The binder covers a patch of strands, loops and short helical turns on a CheW-like domain-containing protein from Gemmatimonadota. Valines and isoleucines make up much of this surface, alongside acidic residues, an arginine and a tryptophan.

Target sequence: MGESGGARVVVCRVGGNRFALPVVAVREVVTSGIKARIPGAPAAVTGVVNLRGTLLTVISGAVLVGGAEPGLGGWLVVLAAFEGRVGIEVEEVEDIQIAEASEGVALLDVESLIRPLLAVGAAKG

The binder is an antibody Fv, and its starting sequence is: VH: QVQLQQSGAELARPGASVKLSCKASGYTFTSYDINWVKQRTGQGLEWIGEILPAEDYTYYNEKFKGKATLTADKSSSTAYMQLSSLTSEDSAVYFCTRGAVINGRDYFYFGYWGQGTLVTVSA VL: QAVVTQESALTTSPGETVTLTCRSSTGAESKLDKFNWVQEKPDHLFTGLIGGNTNRLPGVPARFSGSLIGDKAALTITGAQTEDEAIYFCALGGFKSAVFGGGTKLTVL

The predicted pose of the binder on its target:
Amino acid sequence: MGESGGARVVVCRVGGNRFALPVVAVREVVTSGIKARIPGAPAAVTGVVNLRGTLLTVISGAVLVGGAEPGLGGWLVVLAAFEGRVGIEVEEVEDIQIAEASEGVALLDVESLIRPLLAVGAAKG
Amino acid sequence: QVQLQQSGAELARPGASVKLSCKASGYTFTSYDINWVKQRTGQGLEWIGEILPAEDYTYYNEKFKGKATLTADKSSSTAYMQLSSLTSEDSAVYFCTRGAVINGRDYFYFGYWGQGTLVTVSA
Amino acid sequence: QAVVTQESALTTSPGETVTLTCRSSTGAESKLDKFNWVQEKPDHLFTGLIGGNTNRLPGVPARFSGSLIGDKAALTITGAQTEDEAIYFCALGGFKSAVFGGGTKLTVL
């Protein structure tokens, strides 16, 4: 076994880019559902999905990592933060890895990236 | 080599609590989770929960919330499970188990098992 | 939530190929949940065999293999041996939870 000091990570892929989230930051990973649009929302906010009775705001993973357009979906990474009401849509989710095995993959502070988006996109009737 | 050494058998009365231990050796304790599993005589296995020592996080089977409490002591490489408000339904053998790392991937395996701790609850 | 179902018992003979199956009746559509296989021999001797659906753990004999067939997992023993007589448990999990099947008792005669 290699030396490991650490946390497990979930590695996500969008548009040829990879990024990592600590396992503790991820509530669950499910297939993407049908989204309802939010008029006036920032481009990164692609809609709202109903997951077992809870409405989740969907954020494009592709836009979070610097893309101009929402990418292909497939999976919804539901975050532990924001009371479980925010998910990141990504193209693919790799198996859980130990942090050392994912060196060179950016570890995202998703709360800091997403919080400004929610403030700007405050819902309008 | 990976070893999980569990504490000895427990005999308890209804309503009491017991605390089981699982001492890990042969690997870096903080790099892997520890799972706990219940086996009653003549029955299958029930997953109780897991603890991630590096993050000090726990995840529980809903059935065992309020019954089991998982903790870990990094300095002694030991995981603990406390069972509270014991009833005869809690009489079982309890195992700790750890997954295996394959090519840097931390799959949720039940690869390495402790020897089990018998808990007997009787009046 | 999910119920994991296995055959209750199977019988095979030394040298034969036998396949045990494992099915989740309902489960999360999570990419991160995987099937696992564990062997129990007498006196509570548990040994992990397969994780991540198909990955054989270190030290597990090559005659054991894991596979996926649709929504089912399979454990195949190619060339069963008398010492393979045991109870085999399947579990579905890997992301913060797990569910065990009822186990398959394999008899090798």

Binder residues are marked HC (heavy chain) or LC (light chain), and unmarked residues belong to the target. Numbering is sequential along each chain. All structures and binding outcomes here are computed predictions, and none is measured in an assay.

The first candidate is LC K34L, in CDR-L1, where the lysine forms a salt bridge with D95. The predicted verdict on binding: worsened. The leucine finds no stable partner, and LC F95 loses contact with R27. The likely cost is the charge pair, which a hydrocarbon side chain cannot supply. The starting design remains the incumbent, the best design so far.

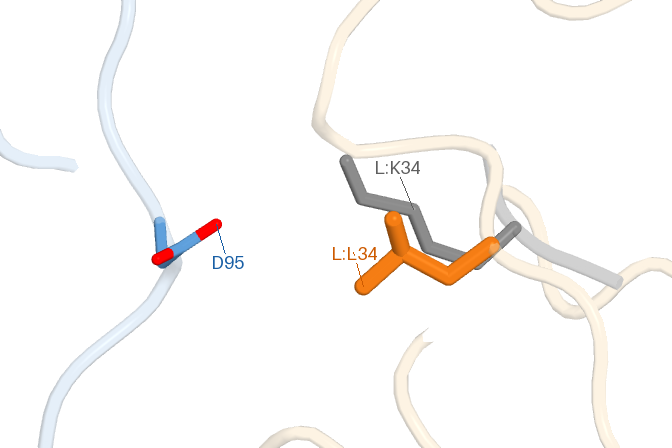
LC K34L beside D95, with the old side chain gray, the new one orange and the target blue. Throughout, dashed lines are the polar contacts of just the one model drawn; the text counts only contacts that most of the models share.

HC G104Y puts a large ring in CDR-H3, at a glycine that only grazes I98 and A101. Relative to the incumbent, it is predicted to bind worse, and it is dropped. The tyrosine makes no lasting contact, the binder shifts on the target, and LC F95 leaves R27. The loop may need the small size or backbone freedom of glycine.

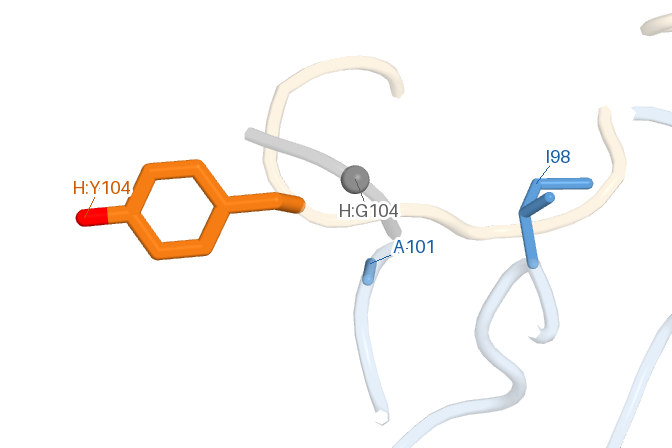
HC G104Y with target residues I98 and A101.

The next candidate combines LC K31W and LC F95V. The CDR-L1 lysine lies against W75 and V93 and pairs with E92, while the CDR-L3 phenylalanine rests on V23, V26, R27 and I96. The modelled interaction loses a great deal of strength against the incumbent, and neither mutation is kept. The binder cannot be placed reliably, so there are no new contacts to read. Removing a salt bridge while shrinking a hydrophobic side chain could explain the result, but the effects cannot be separated.

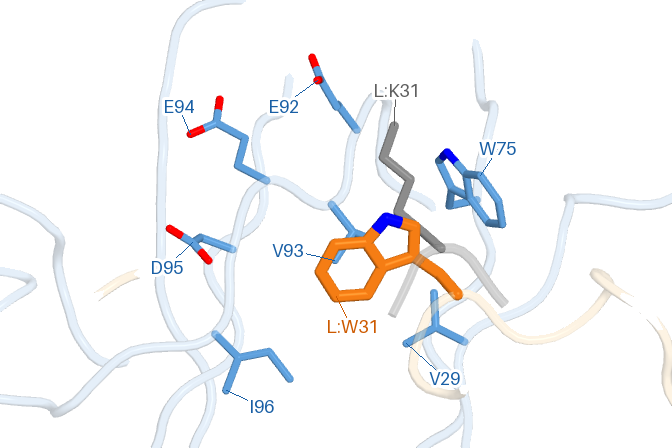
LC K31W among target residues V29, W75, E92 and V93.

LC S30N changes a CDR-L1 serine that just brushes V29. This variant is predicted to bind the target better and becomes the incumbent. The asparagine sits against E28 and hydrogen-bonds to the backbone of V29. Elsewhere, HC R105 gains a salt bridge with E94 and LC F95 loses R27. The longer amide side chain probably reaches a backbone group that serine cannot.

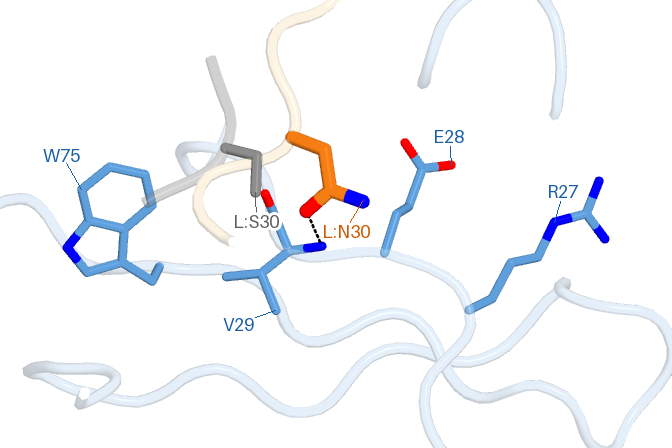
LC S30N with target residues R27, E28, V29 and W75.

HC Y59L and HC D106E come together. The CDR-H2 tyrosine skims V24, and the CDR-H3 aspartate sits near the like charge of D95. Put simply, this binder is expected to stick about as tightly as before, and the incumbent stays. The leucine has no settled contact, and the glutamate still puts a negative charge beside D95. LC F95 picks up R27 and E28, while HC E55 leaves V24 and LC N30 loses its hold on E28 and V29. These gains and losses may roughly cancel.

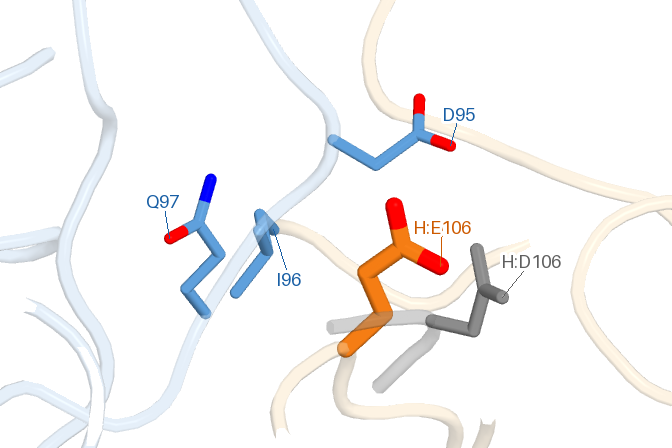
HC D106E near D95, I96 and Q97, with the old binder laid onto the new pose.

LC K96R replaces a CDR-L3 lysine that hydrogen-bonds to the backbone of V23 and V26. With it applied, predicted binding is enhanced, and the mutation joins LC S30N in the incumbent. Arginine keeps the same backbone partners, and HC R105 gains a hydrogen bond to Q97. The broad guanidinium group may meet backbone carbonyls with better geometry, though the local contacts alone do not explain the gain.

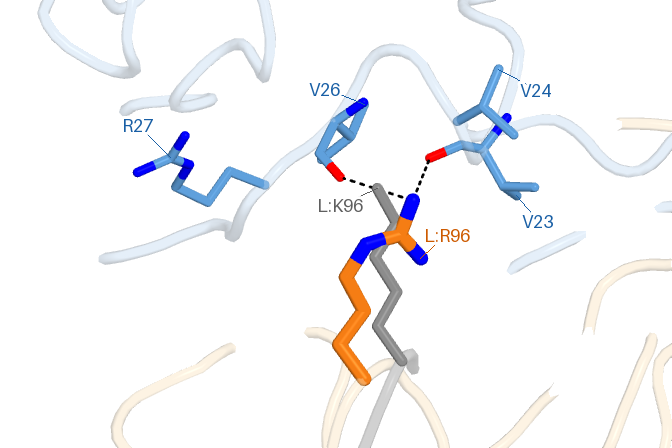
LC K96R with target residues V23, V24, V26 and R27.

HC E55D and LC F95L each make a side chain smaller. The CDR-H2 glutamate leans on V24, and the phenylalanine now covers V23, V26 and I96. The computed verdict on binding: worsened, so the pair is set aside. The aspartate has no consistent contact, and the leucine only brushes the ring's former patch. New contacts include a salt bridge from HC E50 to R8 and packing of LC L32 on V10, but HC D106 comes close to the like-charged D95. Lost reach at either mutated position is a plausible cause.

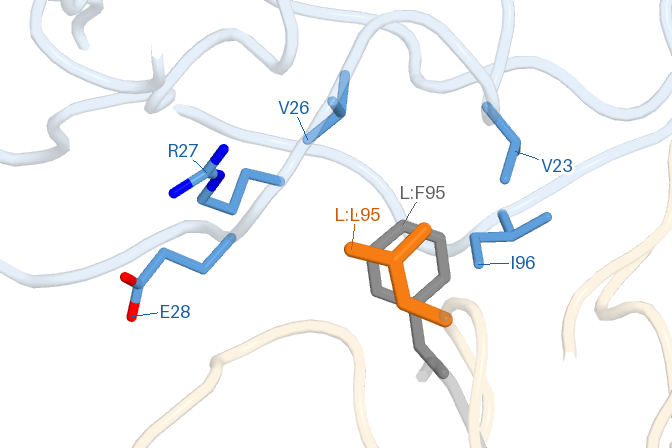
LC F95L with target residues V23, V26, R27, E28 and I96.

HC D106Y and HC F108S both fall in CDR-H3. In the incumbent, the aspartate makes only glancing contact with I96 and Q97, as the phenylalanine does with D95. Relative to that design, the candidate is predicted to bind better, and both mutations are carried forward. The tyrosine lies against D95 and Q97, while the serine has no regular partner. A neutral ring plausibly suits this acidic stretch better than a carboxylate, although this candidate alone cannot assign the credit.

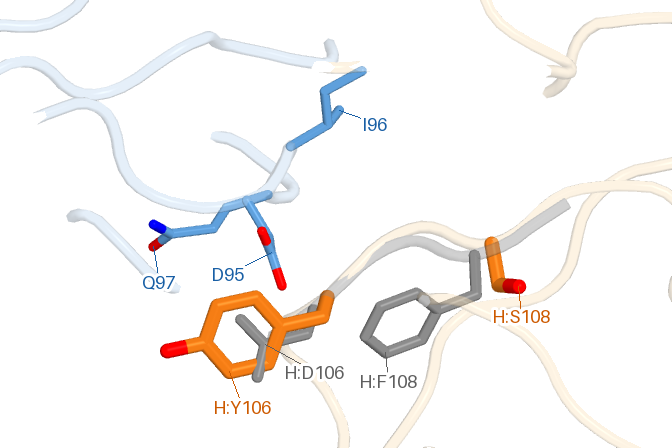
HC D106Y and HC F108S with target residues D95, I96 and Q97.

Next are HC R105N and HC Y112N, also in CDR-H3. The arginine hydrogen-bonds to Q97, packs against Q97 and A101, and pairs its backbone with that of I98, despite the nearby positive charge of R18. The tyrosine hardly reaches E3. The predicted interaction loses strength against the incumbent, which is retained. HC N105 merely grazes I96 and Q97, and HC N112 holds no contact. HC Y106 also loses Q97, and HC Y107 loses its packing and backbone bond with I96. This suggests that the arginine helps seat the loop, though the second mutation may contribute.

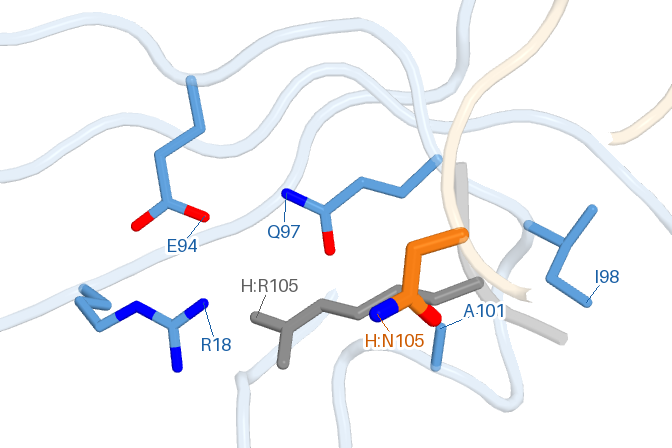
HC R105N with target residues R18, E94, Q97, I98 and A101.

HC Y106D returns aspartate to the position where tyrosine rests on D95 and Q97, leaving HC S108 in place. This variant is predicted to bind the target far worse and is discarded. The aspartate finds no stable contact, HC R105 loses its hydrogen bonds to Q97 and I98, and HC Y32 leaves G5. This single mutation isolates the value of the tyrosine in the incumbent. Its packing probably steadies the loop, whereas aspartate may be repelled by D95.

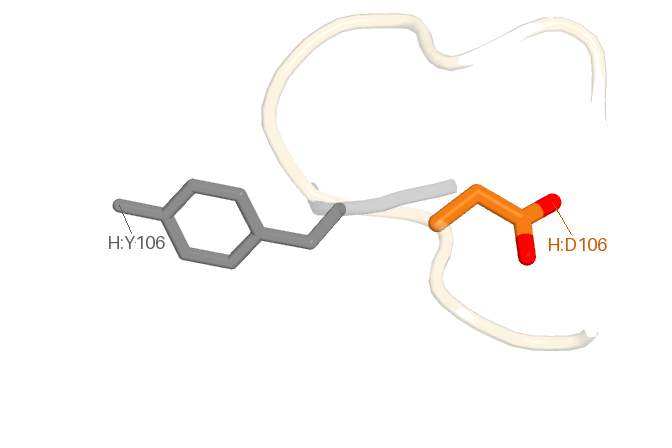
HC Y106D, with the old binder laid onto the new pose and no target residue near enough to draw.

HC Y57F is paired with LC L32Y. The CDR-H2 tyrosine touches V24, and the CDR-L1 leucine nestles among V10, V29 and I96. Put simply, the pair is expected to make the binder stick far less tightly, and it is not adopted. HC F57 still touches V24. LC Y32 keeps the leucine's partners, adds V93 and D95, and hydrogen-bonds to the E94 backbone. Meanwhile, HC D33 and HC Y106 gain packing on R8, HC G104 takes over the I98 backbone bond, and HC R105 loses that bond, its Q97 hydrogen bond and A101. The bulkier ring may disturb how CDR-H3 sits, though neither mutation is tested alone. Added contacts need not mean a better fit.

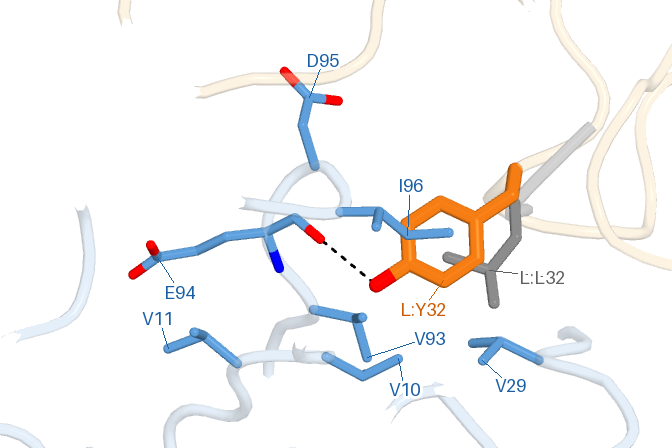
LC L32Y among target residues V10, V29, V93, E94, D95 and I96.

Another candidate joins HC G26D with LC L32Q. The CDR-H1 glycine lightly touches G2 and E3, and the leucine occupies its site on V10, V29 and I96. With both applied, modelled binding is greatly reduced, and the incumbent stands. The aspartate has no lasting partner, and the glutamine lies against V29, W75 and V93 in a shifted pose. HC G104 and HC Y106 gain backbone bonds, but HC R105 again loses its hydrogen bonds and A101. A polar amide probably suits the leucine's hydrophobic site poorly, and an acid near E3 may add to the cost.

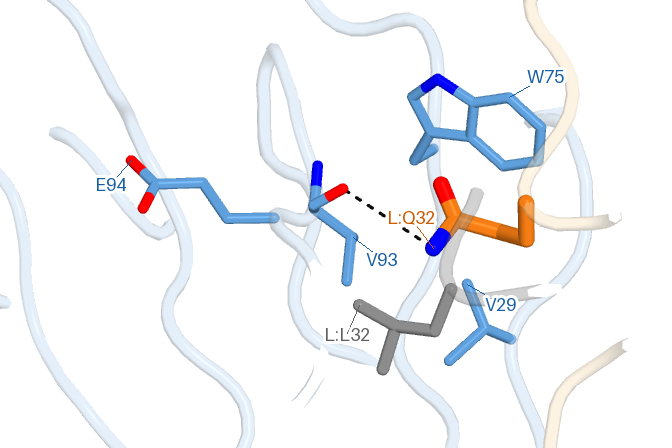
LC L32Q with V29, W75, V93 and E94, the old binder laid onto the new pose.

HC E55I and LC K31I exchange charged residues for isoleucine. The glutamate rests on V24. The lysine packs against V29, W75 and V93, shares a backbone hydrogen bond with V29, and forms a salt bridge with E92. The predicted verdict on binding: much worsened, and neither mutation is kept. HC I55 still meets V24, and LC F95 regains R27. LC I31 retains packing on V29 and W75 but lacks V93, the backbone bond and the salt bridge. Those losses make the lysine's removal the likelier cause, without isolating it.

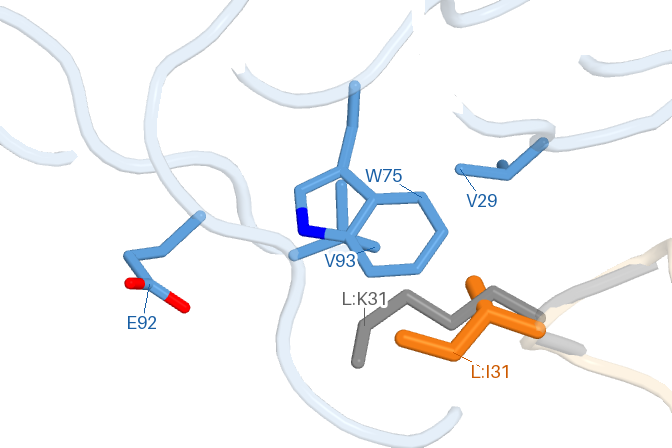
LC K31I with target residues V29, W75, E92 and V93.

HC G104L and HC R105K alter neighbours in CDR-H3. The glycine skims I98 and A101, while the arginine engages Q97, A101 and the I98 backbone. Relative to the incumbent, the candidate is predicted to bind worse, so it is dropped. The leucine makes no firmer contact than glycine. The lysine preserves the packing and backbone bond and remains near R18, but lacks the hydrogen bond to Q97. Either that loss or reduced loop flexibility could be responsible.

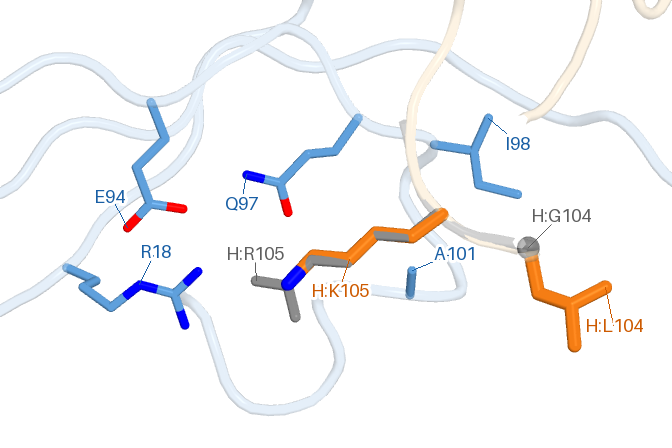
HC R105K and HC G104L with target residues R18, E94, Q97, I98 and A101.

The best design overall carries LC S30N, LC K96R, HC D106Y and HC F108S. It is predicted to bind far better than the start, with a confidently modelled interface.

Final sequence: VH: QVQLQQSGAELARPGASVKLSCKASGYTFTSYDINWVKQRTGQGLEWIGEILPAEDYTYYNEKFKGKATLTADKSSSTAYMQLSSLTSEDSAVYFCTRGAVINGRYYSYFGYWGQGTLVTVSA VL: QAVVTQESALTTSPGETVTLTCRSSTGAENKLDKFNWVQEKPDHLFTGLIGGNTNRLPGVPARFSGSLIGDKAALTITGAQTEDEAIYFCALGGFRSAVFGGGTKLTVL

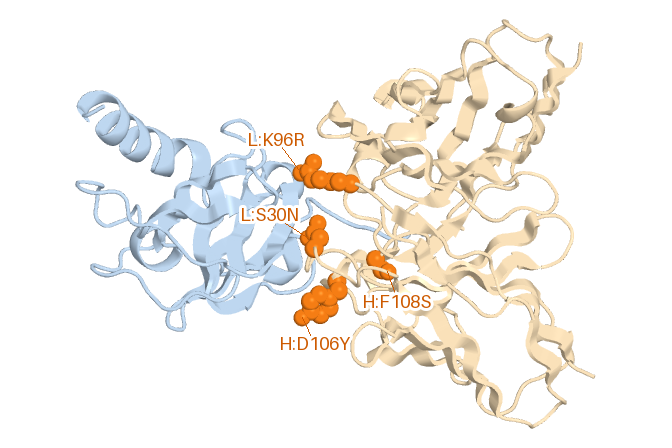
The whole final complex, with the target pale blue, the binder pale orange and the side chains that differ from the start as orange spheres.

The predictions favor a binder that combines fitted hydrophobic packing with hydrogen bonds to the target's backbone. On the light chain, that means leucine at LC 32 against V10, V29 and I96, and an aromatic ring at LC 95 over V23, V26 and I96. Asparagine at LC 30 reaches the V29 backbone, and arginine at LC 96 bonds to the backbone of V23, V24 and V26 in the final model. Lysines at LC 31 and LC 34 answer E92 and D95.

On the heavy chain, the predictions favor a CDR-H3 seated along D95 to I98, with glycine at HC 104, arginine at HC 105 and tyrosine at HC 106, followed by HC Y107 pairing with the I96 backbone. HC D33 pairs with R8, and HC E55 and HC Y57 cover V24. The clearest things to avoid are an acid at HC 106, bulk at HC 104 and loss of the charge at LC 34. Paired mutations also argue, less directly, against removing the LC 31 lysine, replacing the HC 105 arginine, shrinking LC 95, or making LC 32 larger or polar.